Designing a minibinder against a bacterial cell surface protein

A loop tryptophan was the most distinctive residue of the binding site on this target, a bacterial cell surface protein or possibly one domain of it. All structures and outcomes described here were computed, and none was measured in an assay.

Target sequence: MEIPGRVTDIQSWAFFGNRLISLNIPDSVTNIGIQAFAGNQLTEVHLPKGIKDIKLGTFASNKLQFVIIPDGVTEIKSDAFINNQLTSVTIPDSVMNIEMNAFRDNRLTKVTLGPETTYSSYSFDSTVEIVGGKLIN

Starting binder: DPVPEELLKLLKKRIKKVKSKQARKDGKKVYKILEKNRGRKFKSPMEILRFFLPSMGPVLKESGDKKSNKFFEKVALELLEIAKKAEIASN

Predicted structure:
Amino acid sequence: MEIPGRVTDIQSWAFFGNRLISLNIPDSVTNIGIQAFAGNQLTEVHLPKGIKDIKLGTFASNKLQFVIIPDGVTEIKSDAFINNQLTSVTIPDSVMNIEMNAFRDNRLTKVTLGPETTYSSYSFDSTVEIVGGKLIN
Amino acid sequence: DPVPEELLKLLKKRIKKVKSKQARKDGKKVYKILEKNRGRKFKSPMEILRFFLPSMGPVLKESGDKKSNKFFEKVALELLEIAKKAEIASN
Repeated sequence: MEIPGRVTDIQSWAFFGNRLISLNIPDSVTNIGIQAFAGNQLTEVHLPKGIKDIKLGTFASNKLQFVIIPDGVTEIKSDAFINNQLTSVTIPDSVMNIEMNAFRDNRLTKVTLGPETTYSSYSFDSTVEIVGGKLIN
Repeated sequence: DPVPEELLKLLKKRIKKVKSKQARKDGKKVYKILEKNRGRKFKSPMEILRFFLPSMGPVLKESGDKKSNKFFEKVALELLEIAKKAEIASN
């Protein structure tokens, strides 16, 4: 699915439960609401360069196998990528905080975080080796 | 686990205060879904939230109402903070 290049804001729940398989979000988008793409069948997604955070449950319960977090994202909020199939994730040093359950219920084995990136013991599955970052709790 | 009662009370309180007629109507639909599941046991406060948020999607899709969407977004974020605090306190 391709979203028109003039769109700047994607409303909360806008594409909840829509059986989407692939998604290209144009770089004009600066806001994606909570749960906006939750409950689809996404295997891949292009995230826009202009977003500052990934909000509550935005990509929850999909089939993503990898994701590249854009440079400029500072917050990955609760449940953002919970219940996917991630085997890898690229998290840039701009990310300052990864909230509870953001990457829970995935297939990650090792994640590298920037030295200033904070995370909780619940941000990832307990089996994931975290290199770098600052554990809070 | 009294978290469902606190959640029901909060939602009922917010429904009474919302000015939009459609948002109040949509809120009542979600309230009924939660009330129907009052006796359900959840493993953690965050699991309650994970049940609740998806229930909002179909209601919002049916009405297509922007004021309902903003109302549910506000309520969802408020419930998230409650669930986080409860999860941390239980550890």

The 91-residue binder met the target mainly through helices 3 and 4, gathering its Met56, Leu60 and Phe72 around that tryptophan, target Trp13. Each trial mutated the best binder so far, called the reference, and was compared with it.

1. The first mutation put phenylalanine in place of Leu77, a helix 4 residue that grazed target Ile34 and Leu56. The design ranked worse. The ring packed against Ile34, but may have been too bulky for this margin of the interface.

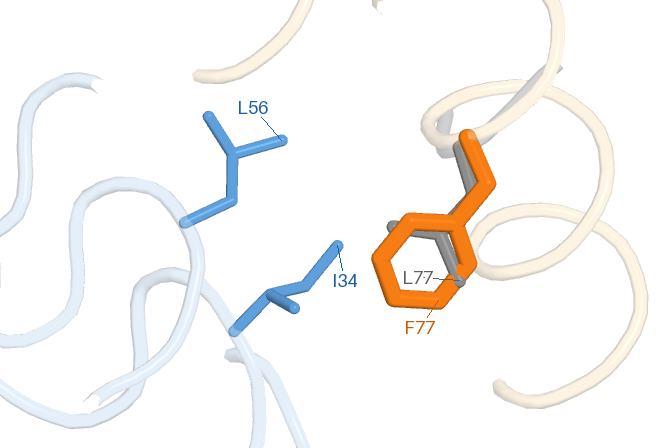
Phenylalanine (orange) in place of Leu77 (gray), with target Ile34 and Leu56 in blue. The close-ups each come from a single predicted structure, whose polar contacts are dashed; the text goes by what most predictions agree on, which may be fewer bonds.

2. Tryptophan went in place of Leu53 in helix 3, which lay against target Gln35 and Leu56 and hydrogen-bonded through its backbone to target Trp13. Predicted affinity fell sharply. The local packing survived, but the backbone bond disappeared and contacts shifted along helix 4, suggesting that the large indole disturbed how the binder sat.

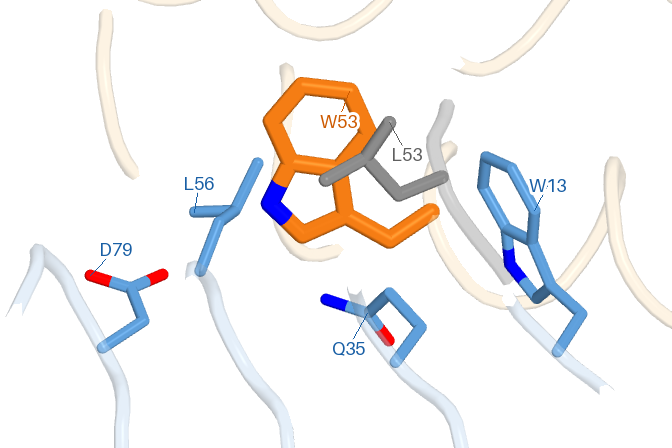
Tryptophan in place of Leu53, with target Trp13, Gln35, Leu56 and Asp79.

3. This trial combined asparagine in place of Asp1, at the N-terminus, with leucine in place of Glu35, in helix 2. Neither original residue had lasting contact with the target. The pair was predicted to be advantageous and became the reference. The new residues made no lasting contact either, so the interface did not explain the gain, and neither could be credited alone.

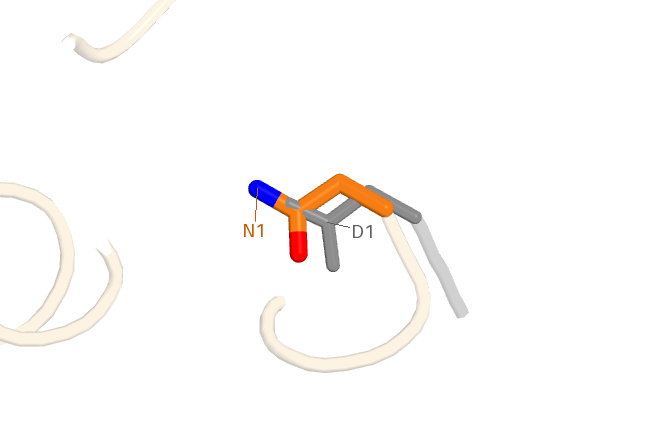
Asparagine in place of Asp1, with no target residue near enough to show.

4. Glutamate was tried in place of Leu77, which now just brushed target Leu56. It was predicted to destabilize the complex. Even that light contact vanished. Together with the phenylalanine result, this suggested a preference for a medium-sized nonpolar side chain.

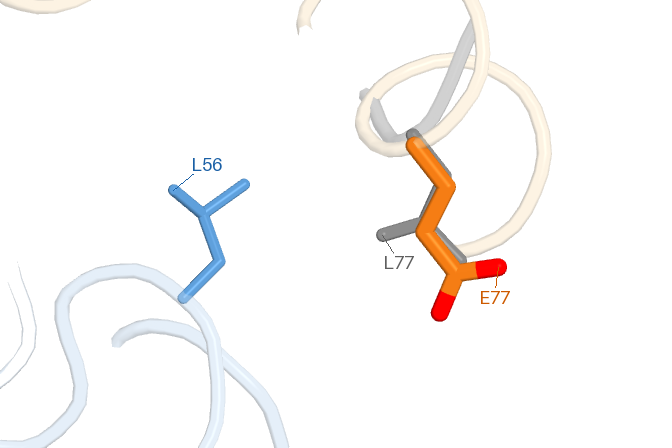
Glutamate in place of Leu77, with target Leu56.

5. Lysine went in place of Arg24, a helix 2 residue with no regular target partner. The ranking was essentially unchanged, and the reference stayed. Lysine found no partner either, and presumably preserved what the positive charge already provided.

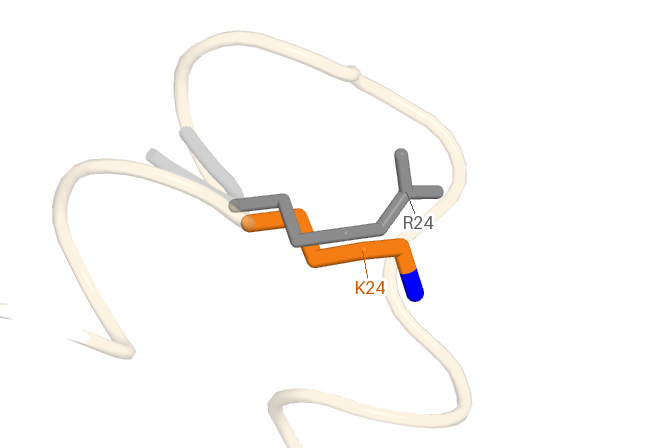
Lysine in place of Arg24, with no target residue within drawing range.

6. Alanine was put in place of Leu80, which rested on target Leu56 and Ser78 from helix 4. The mutation was predicted to be tolerated but was not kept. Alanine reached only Leu56, while binder Lys61 lost its hydrogen bond to target Phe16 and binder Asn91 its packing on target Tyr122. Leucine's full bulk was apparently dispensable.

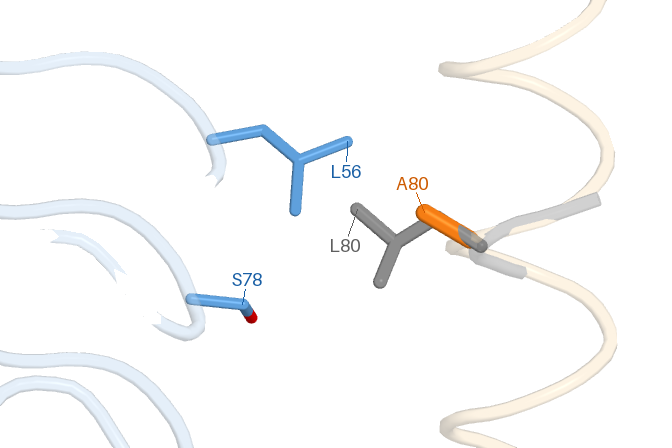
Alanine in place of Leu80, with target Leu56 and Ser78.

7. At the C-terminus, arginine went in place of Asn91, which both packed against and hydrogen-bonded to target Tyr122. Predicted affinity held about level, leaving the reference unchanged. Arginine kept the packing without the bond, which was probably worth little at a mobile chain end.

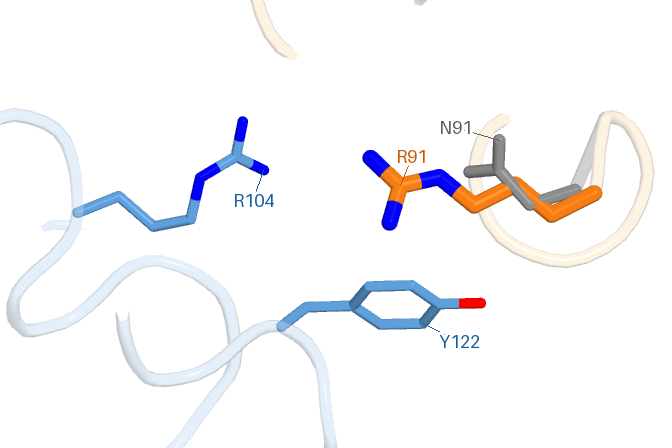
Arginine in place of Asn91, with target Arg104 and Tyr122.

8. Next came methionine in place of Leu80, the neighbor of target Leu56 and Ser78. This variant was predicted to bind worse. Methionine reached both residues, but binder Pro58 came away from target Phe16. A longer, more flexible side chain may have been harder to accommodate.

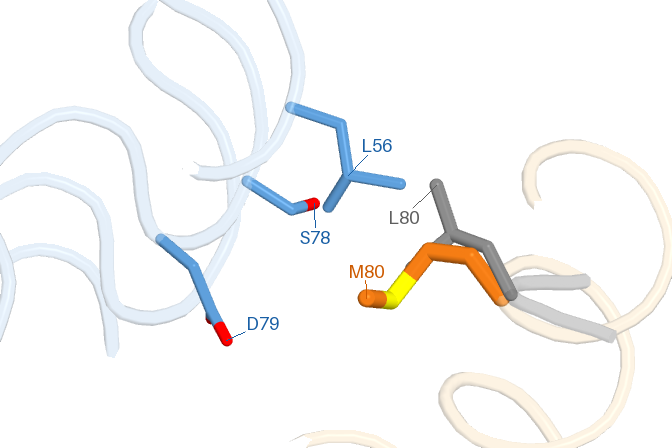
Methionine in place of Leu80, with target Leu56, Ser78 and Asp79.

9. Helix 4 received alanine in place of Asn69 and lysine in place of Leu80. The asparagine had touched target Gln11 and hydrogen-bonded to the backbone of target Ser12, while the leucine lay on target Leu56 and Ser78. The combination ranked worse. Alanine lost the hydrogen bond. Lysine kept the packing and formed a salt bridge to target Glu99, but binder Lys84 lost that same partner, and binder Arg50 switched its bridge from target Asp79 to Asp105. The new charge pair thus seemed only to replace an old one, and either mutation could have caused the decline.

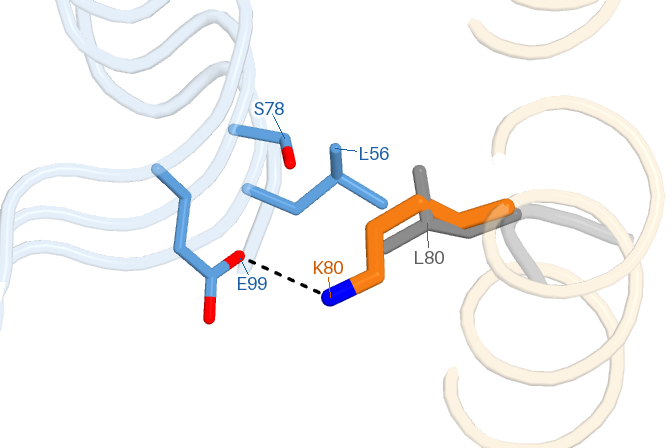
Lysine in place of Leu80, with target Leu56, Ser78 and Glu99.

10. Proline in place of Lys61, in helix 3, was paired with valine in place of Ile88, in helix 4. The lysine had hydrogen-bonded to target Asn18 and the backbone of target Phe16, and the isoleucine had leaned on target Met100. The pair was predicted to be severely damaging. Proline lost both bonds and only skimmed target Trp13, while valine hardly reached Met100. Proline lacks a backbone NH and may also have distorted the helix, though the two mutations were not tested separately.

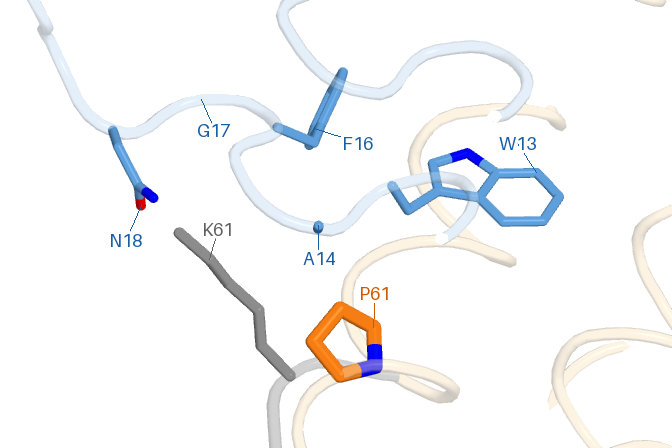
Proline in place of Lys61, with target Trp13, Phe16, Gly17 and Asn18.

11. Phenylalanine was tried in place of Leu80, against target Leu56 and Ser78. Predicted affinity fell. The ring retained both contacts and binder Ala76 gained one with target Trp13, but binder Lys84 and Ile88 lost their respective links to target Glu99 and Met100. With alanine tolerated and methionine unfavorable, limited room was a plausible reason.

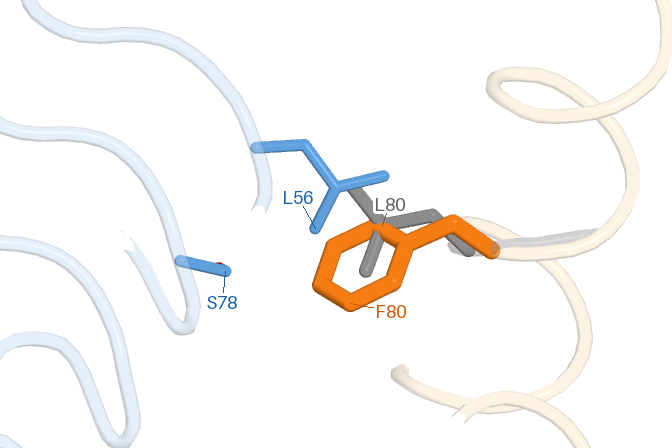
Phenylalanine in place of Leu80, with target Leu56 and Ser78.

12. Histidine went in place of Asn69, which contacted target Gln11 and bonded to the backbone of target Ser12. The design was predicted to bind worse. Histidine preserved both interactions. Binder Lys61 lost its bond to target Phe16, but that loss had been tolerated in trial 6, so the contacts offered no clear explanation.

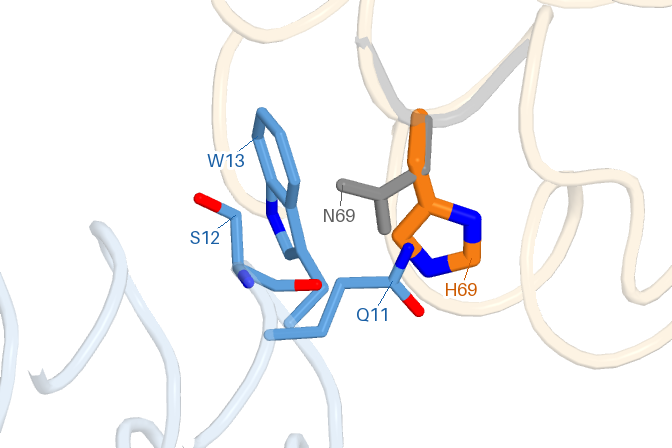
Histidine in place of Asn69, with target Gln11, Ser12 and Trp13.

13. Asparagine was put in place of Arg50, a helix 3 residue that packed against target Asp79 and Ile82, formed a salt bridge with the former and sat near target Arg104. It ranked about the same and was not adopted. Asparagine made only glancing contacts, but relief from repulsion between the two arginines may have offset the lost bridge.

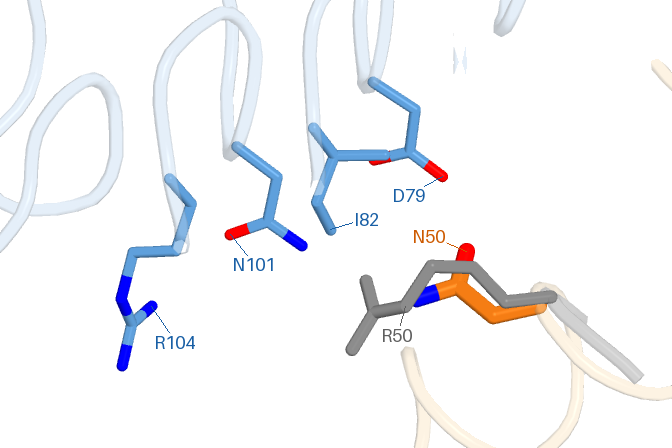
Asparagine in place of Arg50, with target Asp79, Ile82, Asn101 and Arg104.

14. Leucine went in place of Pro58, which met target Phe16 from helix 3. The mutation was predicted to stabilize the complex and was carried forward. Leucine still lay against the ring, and binder Lys61 gained a hydrogen bond to the backbone of target Gly17. A residue better suited to a helix may have helped position that lysine.

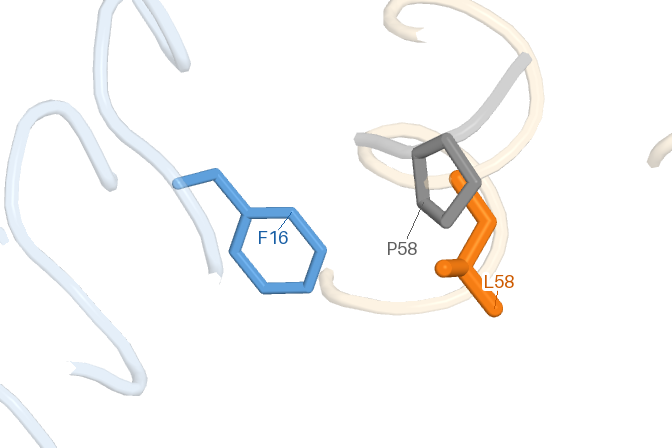
Leucine in place of Pro58, with target Phe16.

15. Lysine was tried in place of Gly64, a loop residue without persistent target contact. The change was predicted to be neutral, so glycine stayed. Lysine did not engage the target either and probably faced solvent.

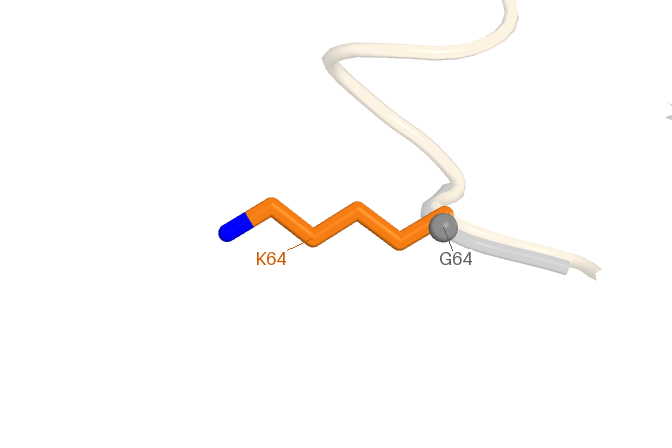
Lysine in place of Gly64, with no target residue close enough to appear.

16. Glutamate in place of Leu58 came together with leucine in place of Phe72, in helix 4. The old residues had packed against target Phe16 and Trp13, respectively. Predicted affinity hardly moved, and the reference stood. Both contacts persisted, and binder Glu73 added packing on target Ser12. Either both positions were permissive or opposing effects cancelled.

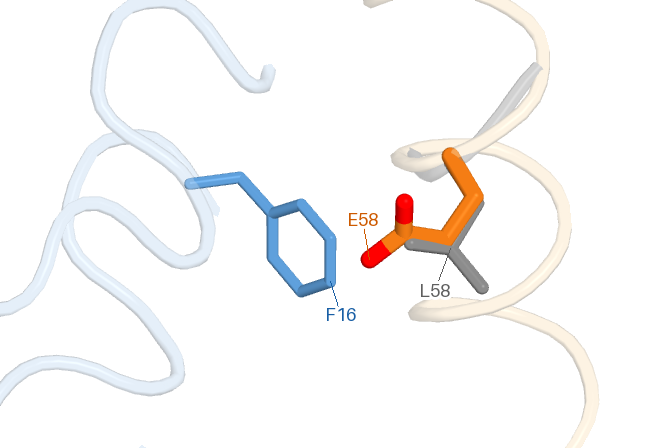
Glutamate in place of Leu58, with target Phe16.

17. Aspartate went in place of Pro54, another helix 3 neighbor of target Phe16. Predicted affinity rose, making this the reference. Aspartate stayed against the ring, binder Arg50 gained a hydrogen bond to target Gln35, and binder Lys84 and Glu87 added packing on target Met100 and Tyr122, respectively. Binder Lys61 gave up its bond to Phe16. Removing the proline may have let both helices settle more favorably.

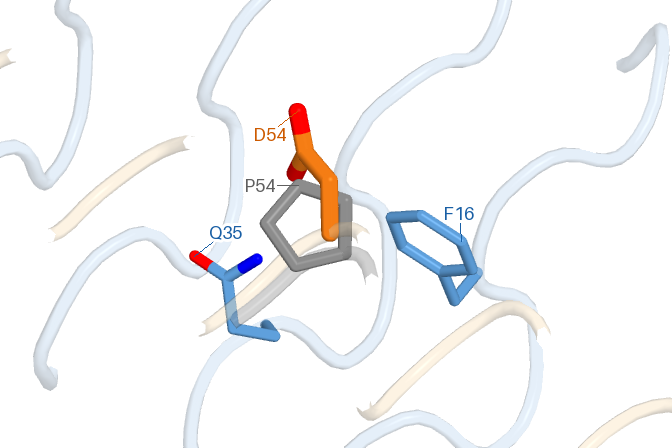
Aspartate in place of Pro54, with target Phe16 and Gln35.

The design from trial 17 was the best overall and ranked far better than the start. It carried asparagine in place of Asp1, leucine in place of Glu35, aspartate in place of Pro54 and leucine in place of Pro58.

Final binder: NPVPEELLKLLKKRIKKVKSKQARKDGKKVYKILLKNRGRKFKSPMEILRFFLDSMGLVLKESGDKKSNKFFEKVALELLEIAKKAEIASN

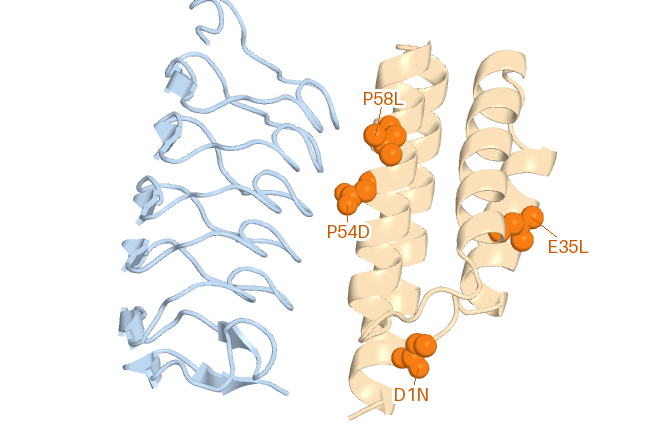
The final complex, with the target in pale blue, the binder in pale orange and the mutated side chains as orange spheres.

The predictions favored a binder with nonpolar side chains at 56, 60 and 72 around target Trp13, and with Leu53 keeping its backbone bond to that residue. Beside target Phe16, they preferred aspartate at 54 and leucine at 58 to proline, with binder Lys61 hydrogen-bonding to target Gly17 and Asn18. On helix 4, the favored design offered polar Asn69 and Glu73 to target Ser12, positive Lys84 to target Glu99 and nonpolar Ile88 to target Met100, although most of these were never varied alone. Leucine suited binder position 77, and leucine or alanine suited 80, while 50 and 91 each accepted another polar residue. The predictions argued against tryptophan at 53, histidine at 69, phenylalanine or glutamate at 77, side chains larger than leucine at 80 and, on the evidence of a paired mutation, proline at 61.